User: The target is the sulfurtransferase complex subunit TusB from Endozoicomonadaceae: MAILHLINKPGEPINLCQRTLTSGDGILLLEDGIYLLNSNTSLLSTLTENHSIYFLDNDHRARGTLVHVKNIIAVDYAQFVDLTICYDHVISWF
The starting minibinder is: SRRERLRRRVLAYVAAFLRILERTGSPAAAFEEFVRRTGLDPSRLSGVNPDSPYETILWIVEYLN

Structure prediction before any mutation:
Amino acid sequence: MAILHLINKPGEPINLCQRTLTSGDGILLLEDGIYLLNSNTSLLSTLTENHSIYFLDNDHRARGTLVHVKNIIAVDYAQFVDLTICYDHVISWF
Amino acid sequence: SRRERLRRRVLAYVAAFLRILERTGSPAAAFEEFVRRTGLDPSRLSGVNPDSPYETILWIVEYLN
């Protein structure tokens, strides 16, 4: 069973989500969760070793941030829909 | 395939919702207009929070799945 975890803000949500991750799970950053690409680069870089990490390109462009973490995948709305269909479950950490 | 048909149908509804969202600038207003235009029944699923466009997109996926 593979879960897609949605993170929409910095702070505790990513730390709580991290405690529940299992093999095959993915993480998707959206809205203010985009700021994790700058504030939590070490954590995200470590997580990419065993998990796919995505971000909504629209939310990234809207905020004008730089992506410093390698192997993180930009997705548009259509690709976001594809991810929600391909994973067995979606969990929102809003 | 069933998955591909689901994907195409979901994307069509999501595109319709996003066009309304772009015009209205309000996720709640866009959700209300979207359900009115499509005839989908918002009471069929519990827990819709229309303040987030991502909640509406997830609702569409669940509704059609």
How does it sit?

Model: Its first helix lays L6, V10, L11, V14 and L18 along target Y77, A78, V81 and I85, while R7 forms a salt bridge with target D82. From its third helix, Y54, E55, I57 and L58 cover a largely hydrophobic patch that includes target F80 and F94. All structures and outcomes here are computed, and none is measured.

User: Binder L6 touches target I85, and R7 pairs with target D82. What does L6G+R7L do?

Model: Predicted binding is weaker, with no reliable pose. Losing a hydrophobic contact and a salt bridge could both contribute. The starting design remains the template, the best design so far.

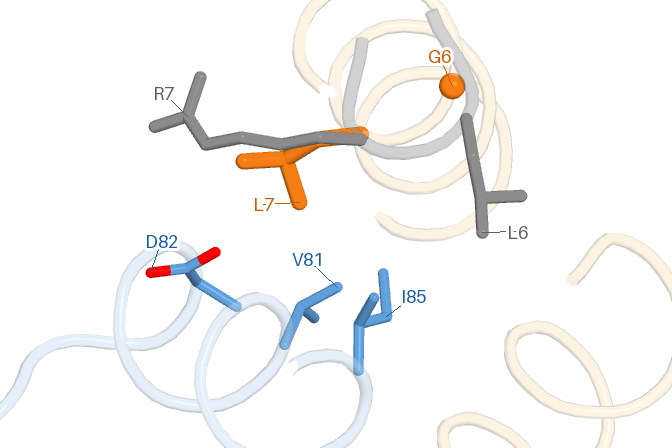
L6G+R7L near target V81, D82 and I85, with old side chains gray, new ones orange and target residues blue. Only one of the repeated predictions is pictured each time, with dashes for its possible hydrogen bonds; the discussion ignores those that don't recur across predictions.

User: What about P53V+Y54E? P53 grazes target E31; Y54 contacts target L30, E31, L56, Y77 and F80 and hydrogen-bonds to D59.

Model: Predicted binding is stronger, so this candidate becomes the template. V53 rests on target Y77, and E54 keeps the tyrosine's hydrophobic partners. The added packing may outweigh placing E54 near target E31 and D59, and E55 near E31, though neither edit is isolated. Binder L58 also loses target T84.

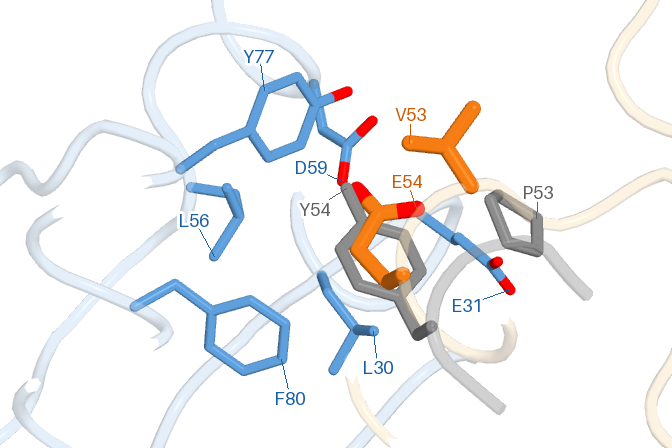
P53V+Y54E beside target L30, E31, L56, D59, Y77 and F80.

User: Now R7 touches target D82 and I85, L18 meets target Y77, and L58 meets target L6, F80 and F94. How does R7P+L18I+L58Y fare?

Model: Much weaker binding is predicted, and placement is uncertain. Proline removes the salt bridge and probably disrupts the helix; tyrosine may crowd its neighbours.

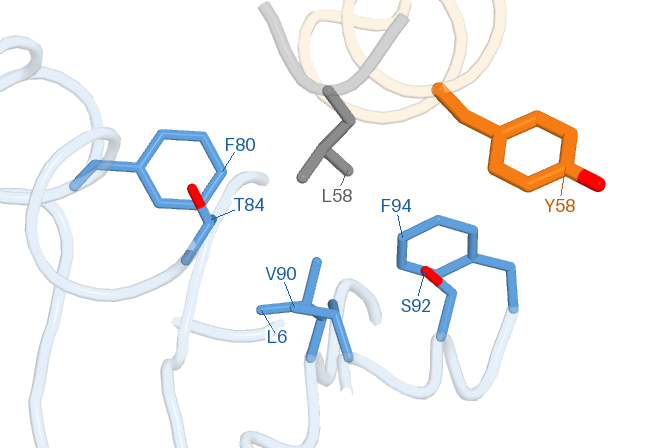
L58Y among target L6, F80 and F94.

User: And R7P+L58V, at two of those same contacts?

Model: Again, predicted binding is far weaker, without a dependable pose. Proline is the shared suspect, but the shorter valine could also cost packing.

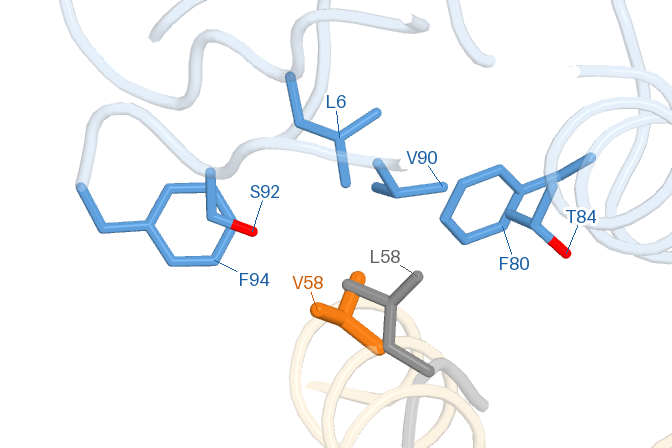
L58V among target L6, F80 and F94.

User: L11 lies on target A78 and V81, and E54 on the patch around target L30. What happens with L11K+E54Q?

Model: Predicted binding weakens sharply, and no clear pose emerges. Glutamine should ease charge repulsion, so lysine at a hydrophobic contact is the likelier cause.

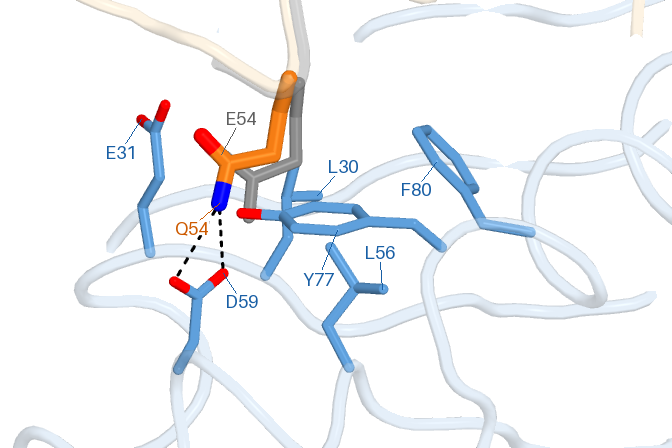
E54Q near target L30, E31 and D59.

User: L18 and I57 both touch target Y77, and I57 also meets target F80. What of L18V+I57E?

Model: This candidate's predicted binding is much weaker, its position unresolved. Burying a carboxylate against aromatic rings is probably costly, and valine shortens the reach at 18.

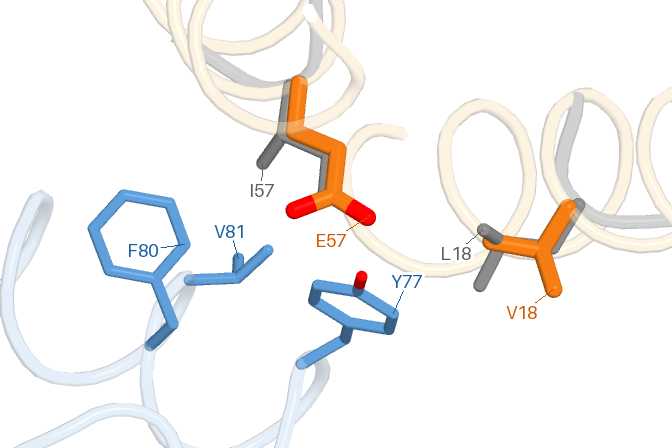
L18V+I57E laid onto the template's pose, near target Y77, F80 and V81.

User: How about R3W+R7I+L18Y, where the old residues touch target I85, D82 and Y77?

Model: Binding is predicted to be far weaker, with no trustworthy placement. Isoleucine cannot keep the salt bridge, and the new rings may fit poorly.

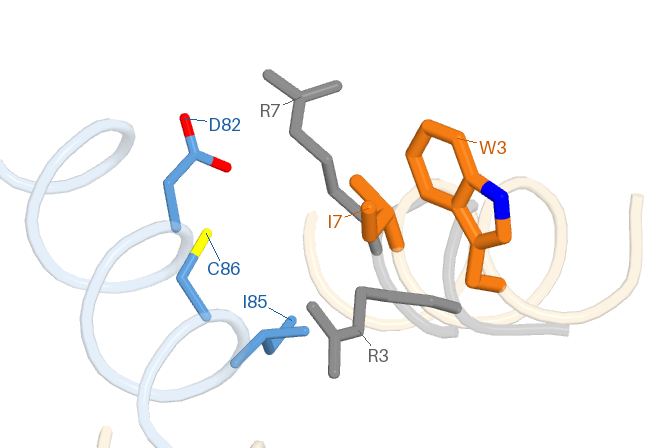
R3W+R7I laid onto the template's pose, near target D82, I85 and C86.

User: I57 and L58 share target F80. What does I57V+L58M give?

Model: It gives much weaker predicted binding and no settled pose. Both residues stay hydrophobic, which suggests that shape matters here too.

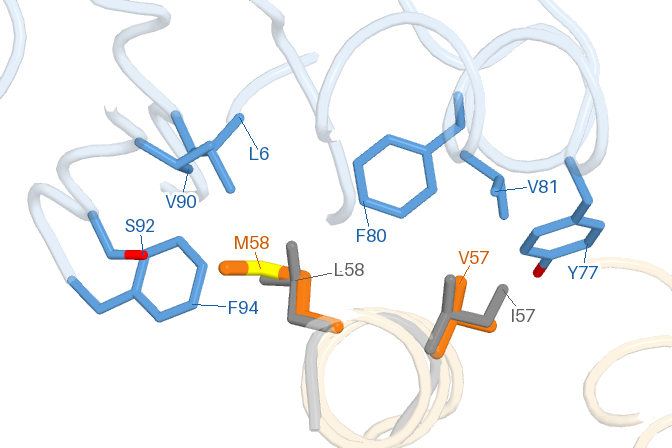
I57V+L58M beside target L6, Y77, F80 and F94.

User: V53 and I57 both rest on target Y77. And V53F+I57F?

Model: Predicted binding becomes far weaker, and the binder cannot be placed reliably. The rings may be too bulky for this space.

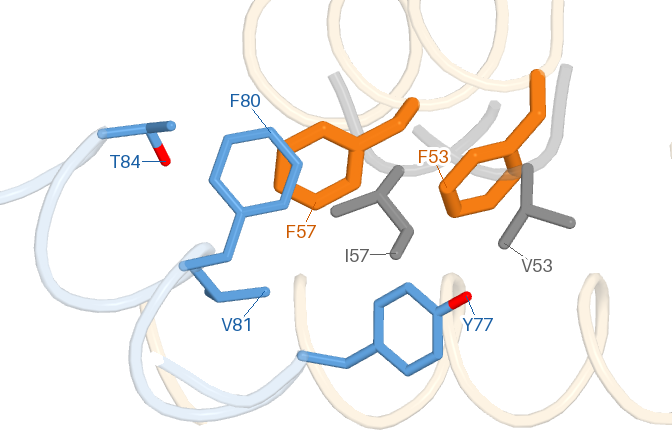
V53F+I57F near target Y77, F80, V81 and T84.

User: What about R7H+V53I+E54I, at the contacts with target D82, Y77 and the L30 patch?

Model: Predicted binding is weaker. H7 hydrogen-bonds to target D82, I53 keeps target Y77, and I54 loses that ring while staying on the patch. Giving up the salt bridge may outweigh both the reduced repulsion and a new hydrogen bond from R3 to the target's I85 backbone.

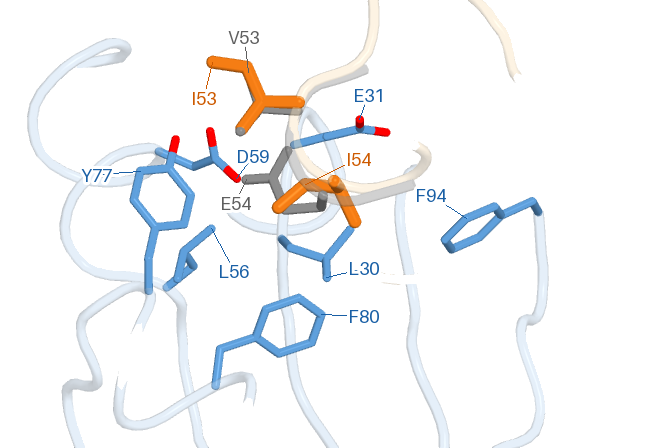
V53I+E54I near target L30, E31, L56, Y77 and F80.

User: I57 sits against target Y77 and F80, while V61 brushes target T84 and I85. How does I57Y+V61E do?

Model: The prediction is much weaker binding, with an uncertain pose. Extra bulk at 57 or charge beside target I85 could be responsible.

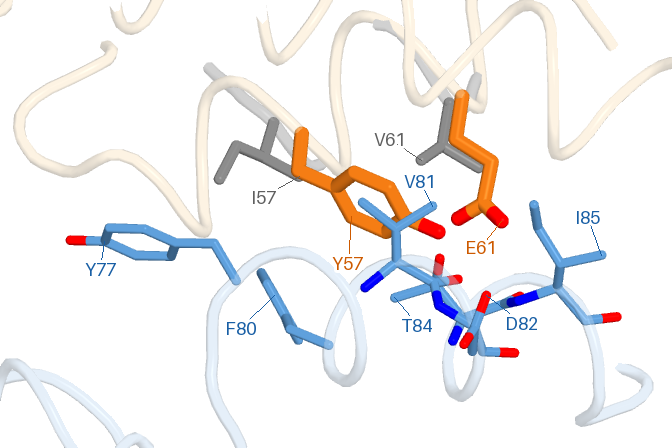
I57Y+V61E laid onto the template's pose, near target Y77, F80, T84 and I85.

User: V14 touches target V81, and E55 lies on target F94 near E31. What follows from V14Y+E55I?

Model: Predicted binding is far weaker, and no firm pose results. Tyrosine may crowd the interface, overriding any benefit from removing a charge.

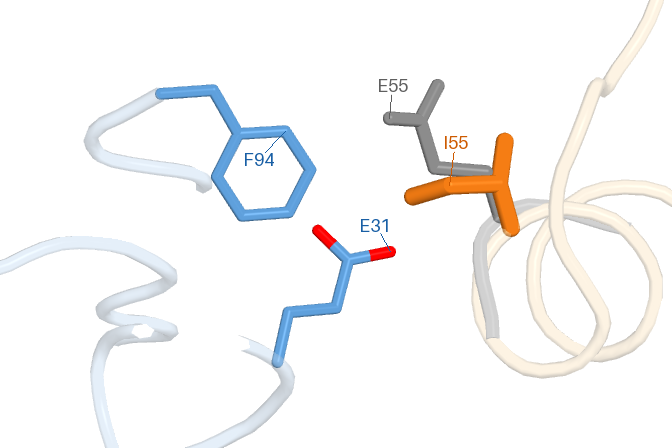
E55I beside target E31 and F94.

User: V53 touches target Y77; I60 has no consistent target contact. What about V53G+I60L?

Model: Predicted binding comes out much weaker. Neither new residue holds a target contact, and target I85 trades binder V10 for V61. Glycine probably costs both packing and helix stability.

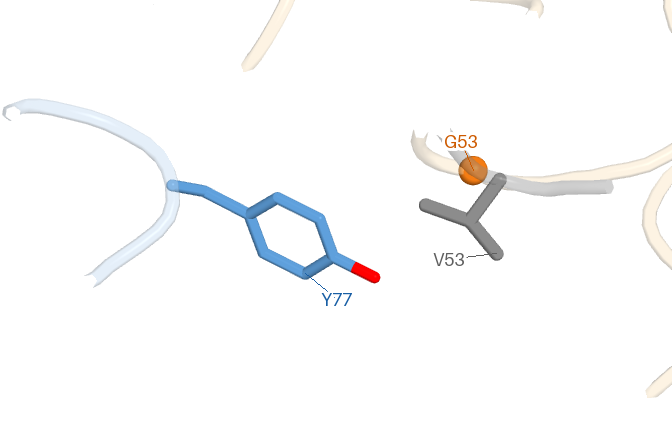
V53G beside target Y77.

User: R3 meets target I85, which V61 only skims, and L18 meets target Y77. And R3S+L18I+V61F?

Model: Far weaker binding is predicted. I18 keeps target Y77 and F61 reaches target I85, but S3 and V10 lose hold of I85. The ring may not make up for the lost arginine, though these contacts hardly explain so large a drop.

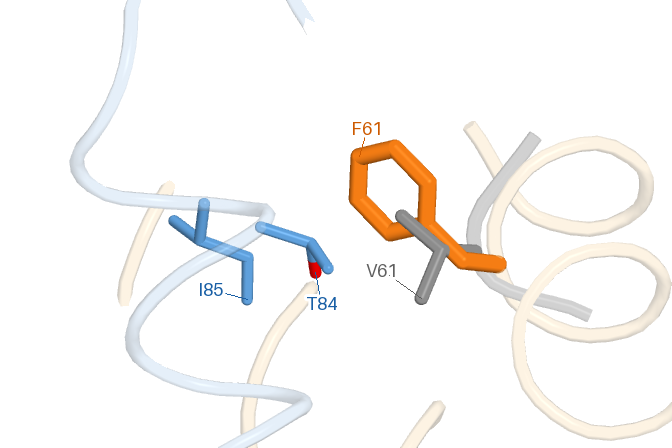
V61F beside target T84 and I85.

User: What does V53A+E54K+V61T do? The old residues lie by target Y77, the L30 patch and I85, respectively.

Model: It makes predicted binding much weaker, leaving no reliable pose. Lysine might suit target E31 and D59, but any gain seems outweighed, perhaps by poor fit or reduced packing at 53.

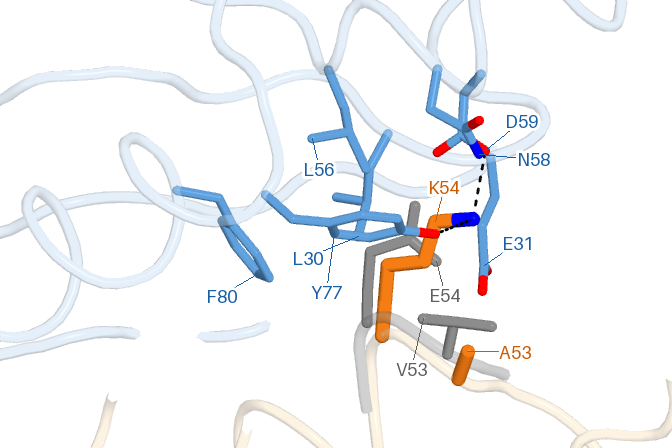
V53A+E54K near target L30, E31, D59 and Y77.

User: Neither A16 nor I60 consistently touches the target. How does A16R+I60L fare?

Model: Predicted binding is much stronger, and this candidate becomes the template. Neither new residue makes a lasting target contact, and V10 loses target I85, so contacts do not explain the gain. An effect on the binder's own fold is possible. Since I60L appears here too, V53G looks the likelier cause of the earlier drop.

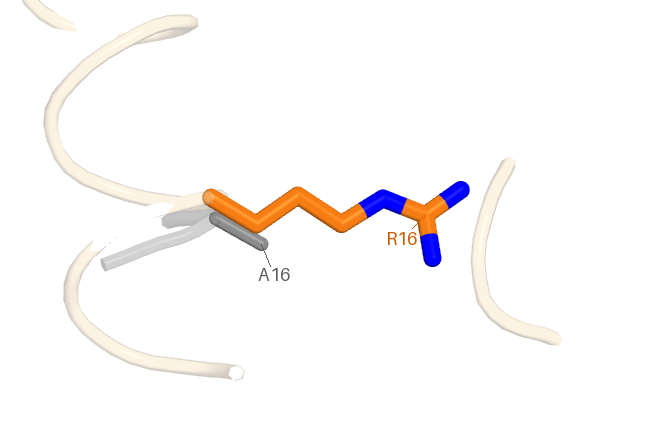
A16R, with no target residue close enough to draw.

User: Binder Y13, in the first helix, and loop residues S46 and G47 also lack regular target contacts. What about Y13H+S46R+G47M?

Model: Stronger binding is predicted, and the edits carry forward. The new residues still form no persistent target contacts, so the effect is presumably indirect, and no single edit can be credited.

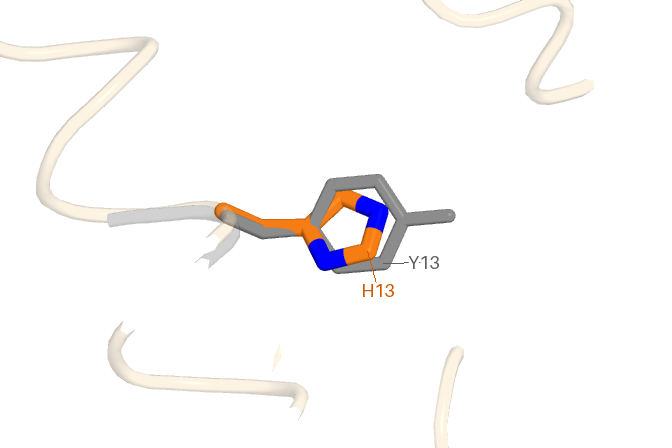
Y13H, with no target residue close enough to draw.

User: Which design is best overall?

Model: The one carrying Y13H+A16R+S46R+G47M+P53V+Y54E+I60L: SRRERLRRRVLAHVARFLRILERTGSPAAAFEEFVRRTGLDPSRLRMVNPDSVEETILWLVEYLN
Its predicted binding is much stronger than the starting design's. The interface is confidently modelled and includes a hydrogen bond from binder S52 to target E31.

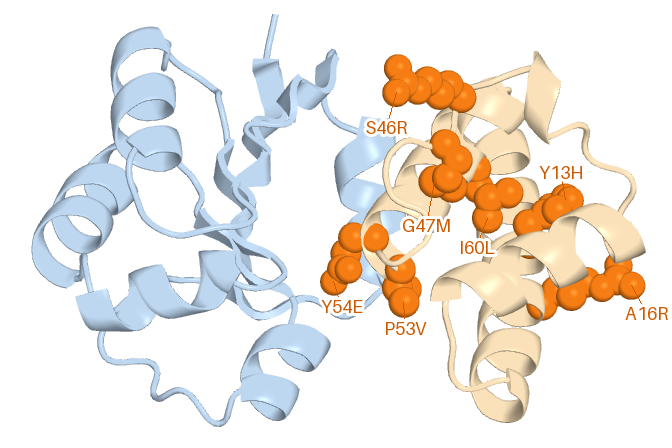
The final complex, with the target pale blue, the binder pale orange and side chains that differ from the start as orange spheres.

User: What does this target want from a binder?

Model: The predictions favor aliphatic side chains on its hydrophobic face. In the binder's first helix, L6, V10, L11 and L18 cover target I85, V81, A78 and Y77, while R3 rests on target I85 and R7 pairs with target D82. In the third helix, V53, I57 and L58 fit against target Y77, F80, F94 and L6. Binder E54 covers target L30 and L56 despite nearby acids, and E55 lies on target F94.

The predictions disfavor replacing R7, shrinking V53, resizing or reshaping the I57 and L58 pair, and putting charge at 11 or 57, though each lesson is inferred from combined edits. They favor keeping that contact surface intact while exploring positions away from it.